The target, a head-tail adaptor protein from Microbacteriaceae: MTARYEPIVIRRAVEVFNPDGDPVGTDWADHLTLSGKFAPSNPSEALEVGKNTVITGGTVYARDLPARPDITSNDRARVRGVEYPIDGEVGAWLRQSTWAVQFAIKAAI

The starting design, an 88-residue minibinder: QTMAEAFLEKFPELYEKFVEARKNGKMDFPEMAEEVLKAVASANKTGLSPRDIKFDIGEFLHGNRVLLGNKEAWREAAVDFFEELEQQ

The site lay across the target's strands and neighbouring loops. It offered the aromatic rings of Y61 and W93, the positive charges of K37, R63 and R95, and a stretch of small residues from A39 to P43. The binder's third helix covered much of this surface, setting F55 against the rings and D56 and E59 against the charges. Its second helix and the loop before it met the target around A39, S41 and P43.

All structures and binding effects here are model predictions, so experiments might show something different.

Trial 1 made the binder swaps P30→L + G58→A. P30, in the second helix, rested on target T59, while G58, in the third, grazed target Y61. The variant's predicted grip loosened sharply, and it could no longer be placed on the target with confidence. Both swaps added bulk, so crowding was a plausible cause, though either could have been responsible.

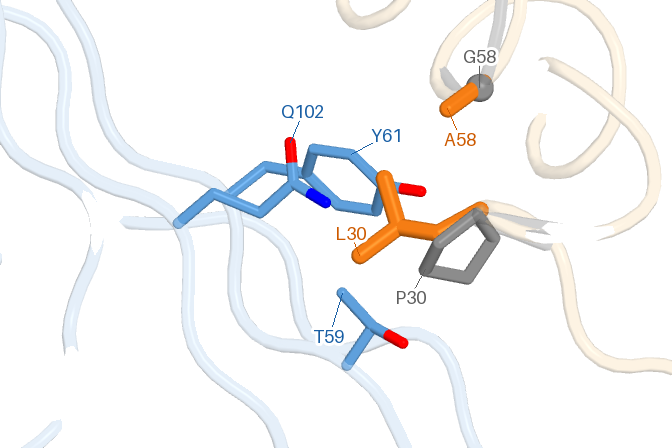
P30→L + G58→A laid onto the earlier design's pose, with old side chains in gray, new ones in orange and target T59, Y61 and Q102 in blue. Dashes in these pictures mark polar contacts in a single prediction; the text follows the consensus of the predictions, so the two can differ.

Trial 2 tried K26→H + H62→I. The loop residue K26 brushed target S41, and H62, in the third helix, lay against target A39. Introducing the pair left predicted affinity about the same, and the starting design remained the parent sequence. H26 made no lasting contact, I62 touched target A39 and Y61, and binder E59 gained a hydrogen bond to target Y5. A hydrophobic side chain apparently could stand in for histidine at position 62.

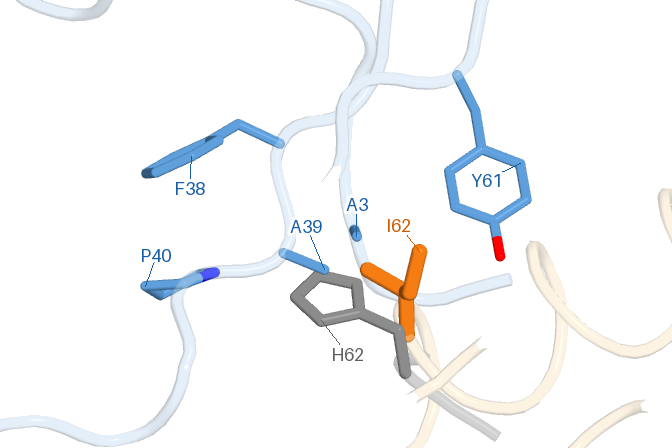
H62→I with target F38, A39, P40 and Y61.

Trial 3 combined R22→Y + S42→P, in the first and second helices, where neither original residue had a steady partner on the target. The binder bearing them was predicted to engage more tightly and became the parent sequence. Y22 settled against target P43, while P42 stayed off the interface. Binder M27 added a hydrogen bond to target S41 and binder H62 one to the backbone of target F38, although binder L48 left target Q96. Aromatic rings often stack well on proline, which may explain the gain, but the new proline could also have adjusted the binder's shape.

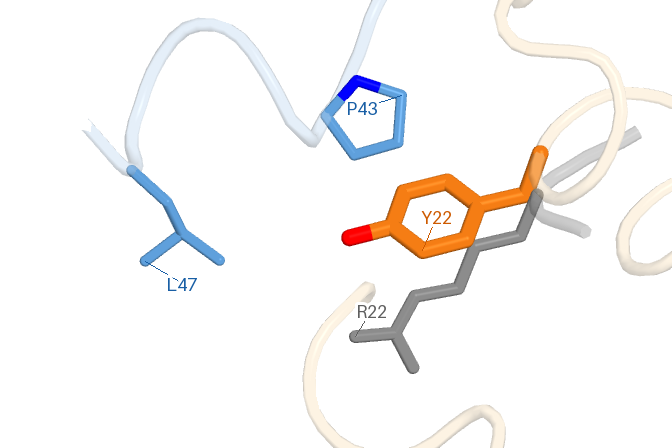
R22→Y with target P43 and L47.

Trial 4 changed the third helix with D56→E + G58→M. D56 formed salt bridges with target R63 and R95, and G58 sat just within reach of target Y61. The modelled grip became far looser, with no reliable bound arrangement. Glutamate kept the charge but may have carried it too far out, or methionine may have needed more room than glycine left.

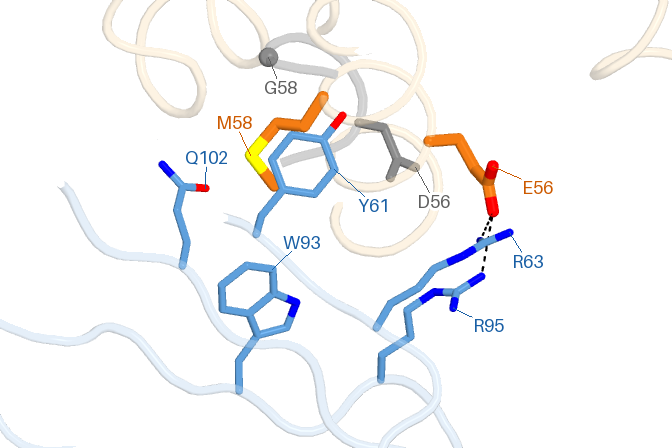
D56→E + G58→M with target Y61, R63 and R95.

Trial 5 put F29→A + V40→L into the second helix. F29 leaned on target A39, whereas V40 had no regular contact. These swaps greatly decreased predicted affinity and left the binder's position uncertain. Removing the ring probably uncovered the small patch at target A39, though leucine might also have disturbed the binder's own packing.

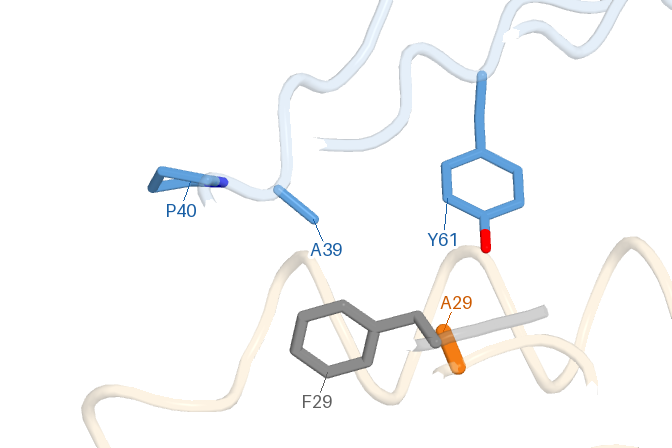
F29→A with target A39, P40 and Y61.

Trial 6 paired G58→Q + V66→A in the third helix. G58 only skimmed target Y61, and V66 had no consistent partner. This binder was expected to engage far less tightly than the parent sequence, and no convincing complex emerged. Alanine, methionine and glutamine at position 58 had now all accompanied large losses. That suggested the helix passed too close to the target for a side chain there, although none of those swaps was made alone.

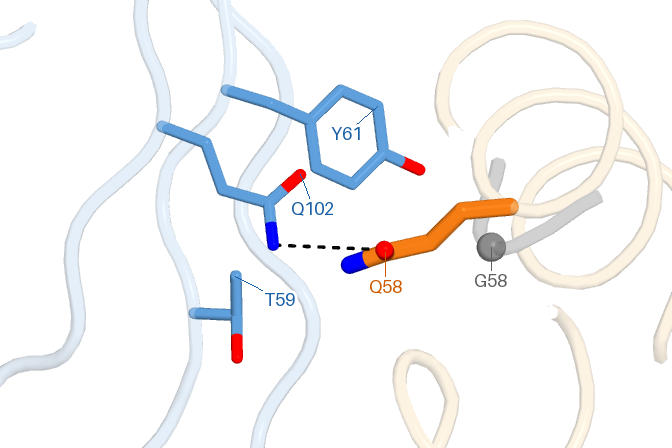
G58→Q with target T59, Y61 and Q102.

Trial 7 made R51→K + D52→G, early in the third helix. R51 lay against target W93, while D52 hydrogen-bonded to target W93 and R95. The computed grip slackened drastically, leaving no trustworthy placement. Lysine lacks arginine's flat end for lying on a ring, and glycine both removes a hydrogen-bonding side chain and tends to destabilize helices, so either might have undone this edge of the interface.

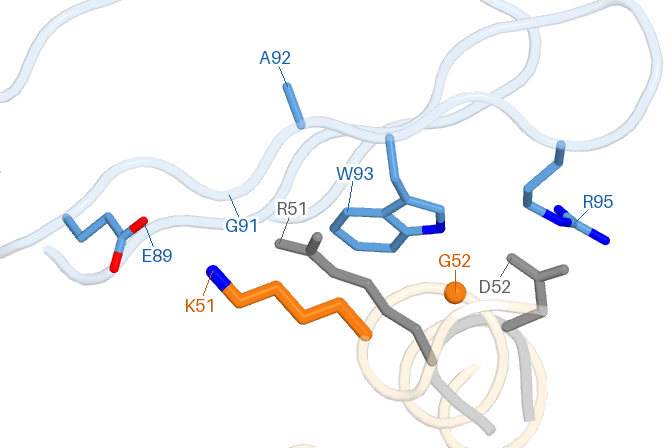
R51→K + D52→G with target A92, W93 and R95.

Trial 8 tested M27→I + P30→E. The loop residue M27 touched target S41 and bonded to it backbone to backbone, and P30 sat on target T59. Introducing the two cut predicted affinity severely, and the binder found no dependable position. A branched side chain might have strained the loop, or a charge might have fitted poorly where the compact proline had been. This trial could not separate the two.

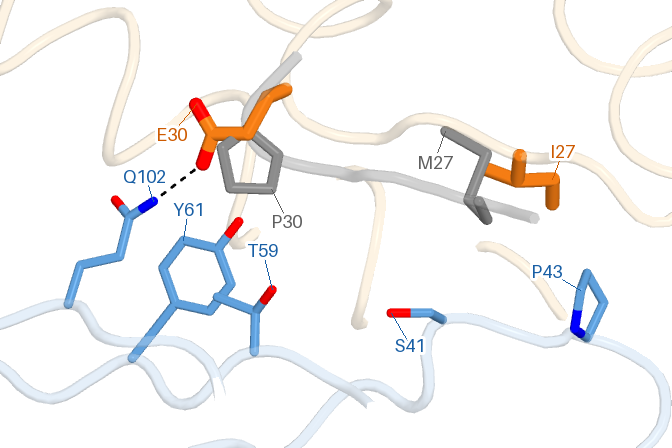
M27→I + P30→E with target S41, P43, T59 and Q102.

Trial 9 brought F29→W + E31→K to the second helix. F29 covered target A39, and E31 had no stable contact. The resulting binder was predicted to hold more tightly, and both swaps were carried forward. W29 still covered target A39 and also hydrogen-bonded to the backbone of target A39 and P40. K31 found no steady partner, but binder E59 gained a salt bridge with target K37. Tryptophan offers a ring NH that phenylalanine lacks, making it the likelier contributor, though an indirect effect of the lysine remained possible.

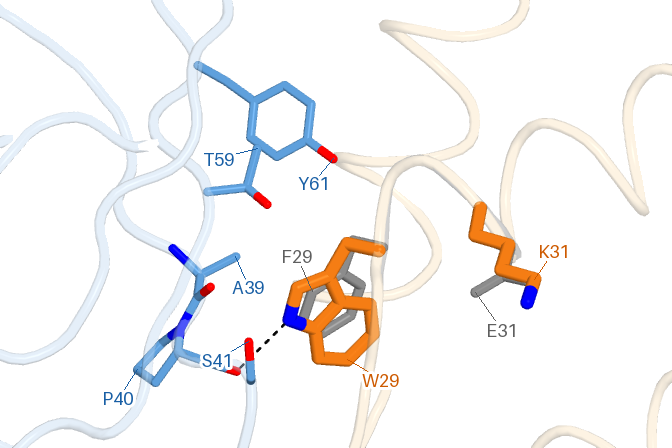
F29→W + E31→K with target A39, P40 and S41.

Trial 10 was G25→N + E59→D. In the loop, G25 lightly touched target S41, N42 and P43. E59 lay along target Y61 and formed salt bridges with target K37 and R63. The predicted grip loosened. N25 met target N42, but D59 held only target K37, and binder D52 lost its backbone hydrogen bond with target R95. Aspartate is one carbon shorter than glutamate and seemed unable to span both positive charges.

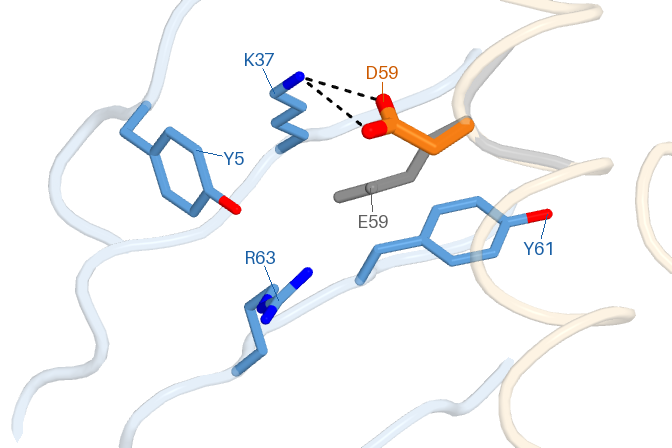
E59→D with target Y5, K37, Y61 and R63.

Trial 11 introduced R51→F + F55→L. R51 rested on target W93, and F55 nestled among target Y61, A62, R63, W93 and Q102. The change lowered computed affinity by a wide margin, with no credible docked structure. Leucine probably could not fill the space of the broad, flat ring, and replacing the arginine may have added to the cost.

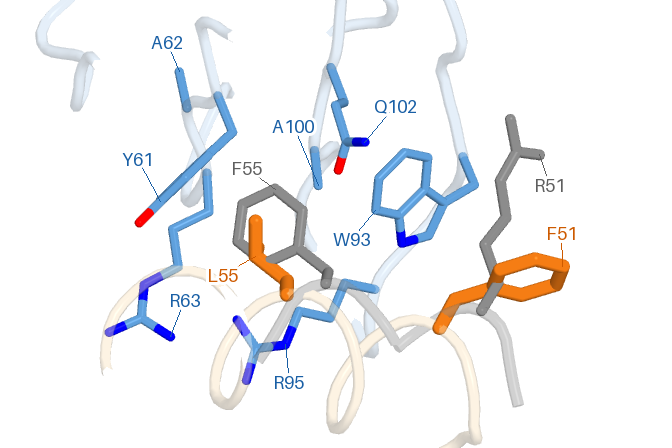
R51→F + F55→L with target Y61, R63, W93 and Q102.

Trial 12 tried G63→D + W74→F. G63, in the third helix, hardly reached target M1, T2 and A3, and W74, in the fourth, had no persistent contact. This binder was modelled as engaging more tightly and became the parent sequence. D63 pressed against target A3 and K37 and formed a salt bridge with the lysine, while F74 remained off the interface. Another acid beside a positive patch was the simplest explanation, although the two swaps were not tested separately.

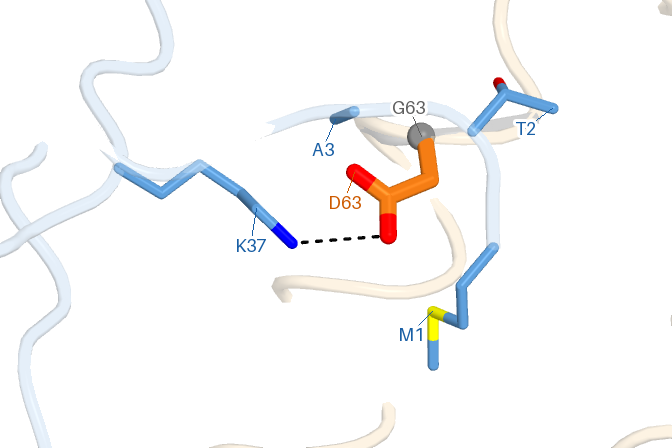
G63→D with target M1, T2, A3 and K37.

Trial 13 combined Y22→R + M27→I. Both old residues touched target P43, and M27 also held target S41. The predicted grip stayed about the same, so the parent sequence was kept. R22 and I27 both reached target P43, and the backbone pairing with target S41 survived. Tyrosine therefore looked dispensable in this setting. The tolerance of isoleucine also pointed to P30→E as the likelier problem in trial 8, though the parent sequence had since changed.

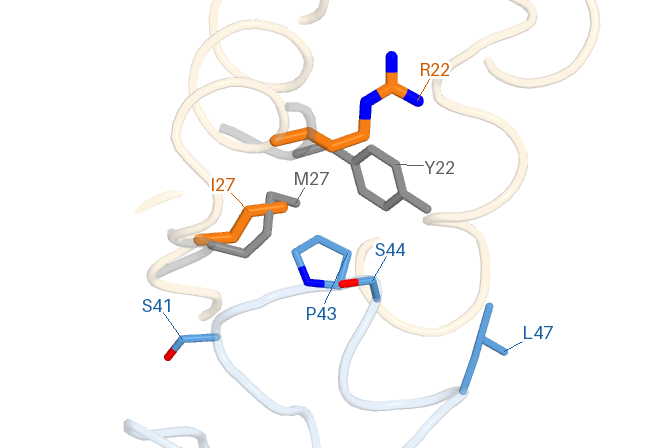
Y22→R + M27→I with target S41, P43 and L47.

Trial 14 made F55→N + D56→Q. F55 occupied the patch around target Y61 and W93, and D56 paired with target R63 and R95. Introducing these amides caused a steep fall in expected affinity, and the bound position became unclear. The likely reason was that aromatic packing and a complementary charge were removed together from the middle of the interface.

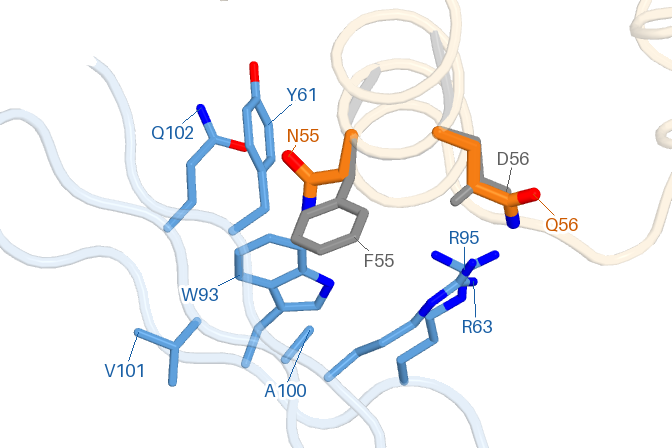
F55→N + D56→Q laid onto the earlier design's pose, with target Y61, R63, W93 and R95.

Trial 15 tested E59→T + H62→N. E59 bridged target K37 and R63, touched target Y61 and hydrogen-bonded to target Y5, while H62 lay on target K37 and A39. The variant was predicted to engage far less tightly than the parent sequence. T59 kept only target Y61, N62 kept only target A39, and binder D56 lost its salt bridge with target R63. Much of the charge network had come apart, consistent with a need for a long acid at position 59, though the histidine swap may have shared the blame.

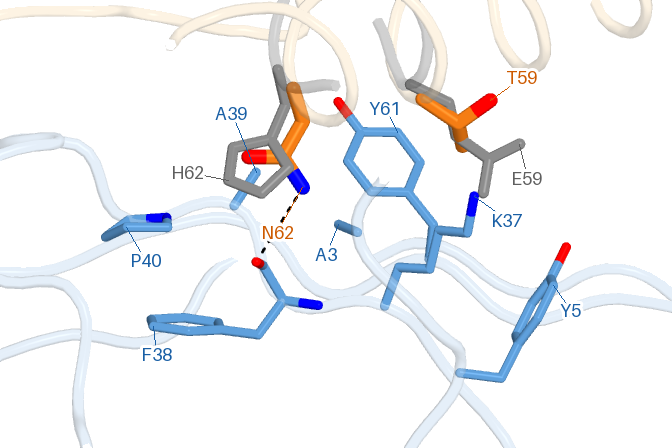
E59→T + H62→N with target Y5, K37, A39 and Y61.

Trial 16 paired Y22→Q + R65→A. Y22 and R65, from the first and third helices, both leaned on target P43. The modelled grip weakened. Neither replacement kept a steady contact, suggesting that covering this proline was worthwhile, whichever side chain mattered more.

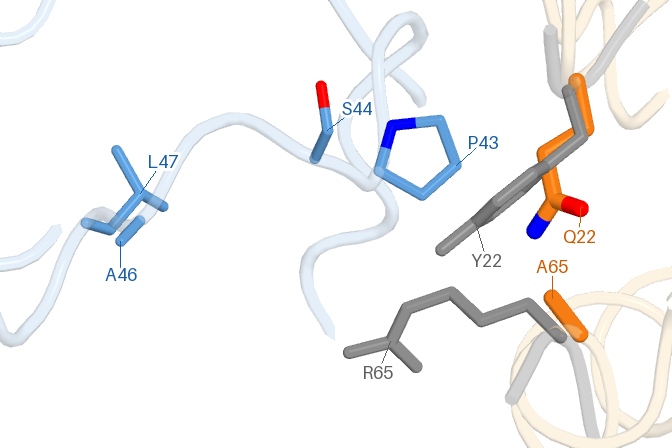
Y22→Q + R65→A with target P43, A46 and L47.

Trial 17 made W29→Q + P30→E. W29 covered target A39 and bonded to the backbone there and at target P40, while P30 met target T59. The swaps decreased predicted affinity. Q29 still touched target A39 but lost the backbone bonds. E30 hydrogen-bonded to target Q102, and binder D52 gained a salt bridge with target R95. Glutamate could evidently be accommodated at position 30 here, but the new polar contacts seemed not to repay what was lost.

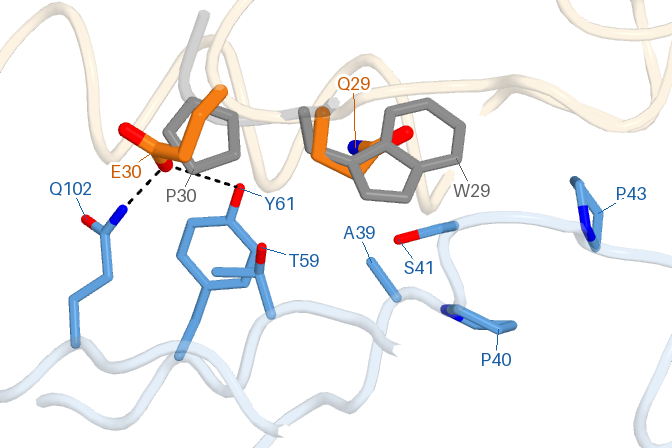
W29→Q + P30→E with target A39, P40, T59 and Q102.

The best design was the one from trial 12, carrying R22→Y + F29→W + E31→K + S42→P + G63→D + W74→F. It was predicted to bind far better than the starting design, with a confidently modelled interface.

Its sequence: QTMAEAFLEKFPELYEKFVEAYKNGKMDWPKMAEEVLKAVAPANKTGLSPRDIKFDIGEFLHDNRVLLGNKEAFREAAVDFFEELEQQ

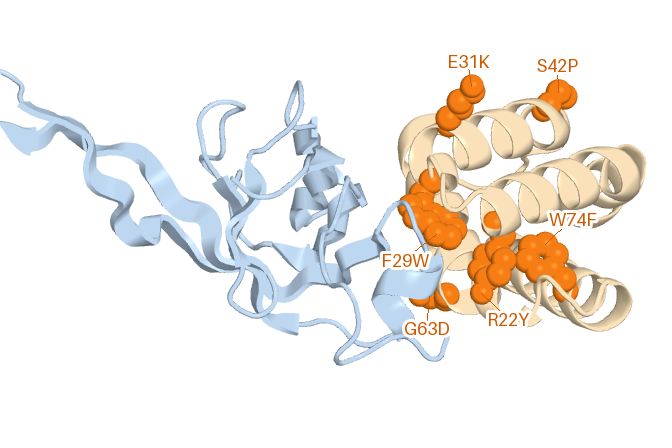
The whole final complex, with the target in pale blue, the binder in pale orange and side chains that differ from the start as orange spheres.

For this target, the predictions favored a helix with an aromatic centre and acids along its length. On the binder, that meant F55 against target Y61 and W93, D56 between target R63 and R95, a full-length glutamate at 59 spanning target K37 and R63, and D63 beside target K37. Binder R51 and D52 held the edge at target W93. Across the site, the favored arrangement had tryptophan at binder position 29 bonding to the target's exposed backbone, proline at 30, a loop backbone at 27 paired with target S41, and large side chains at 22 and 65 covering target P43.

The predictions left some freedom in the binder, tolerating arginine at 22 and isoleucine at 27 or 62. They argued against adding a side chain at G58, replacing P30, giving up the rings at 29 and 55, or shortening or neutralizing the interface acids. Because every swap came with a partner, each of these preferences remained an inference from paired changes.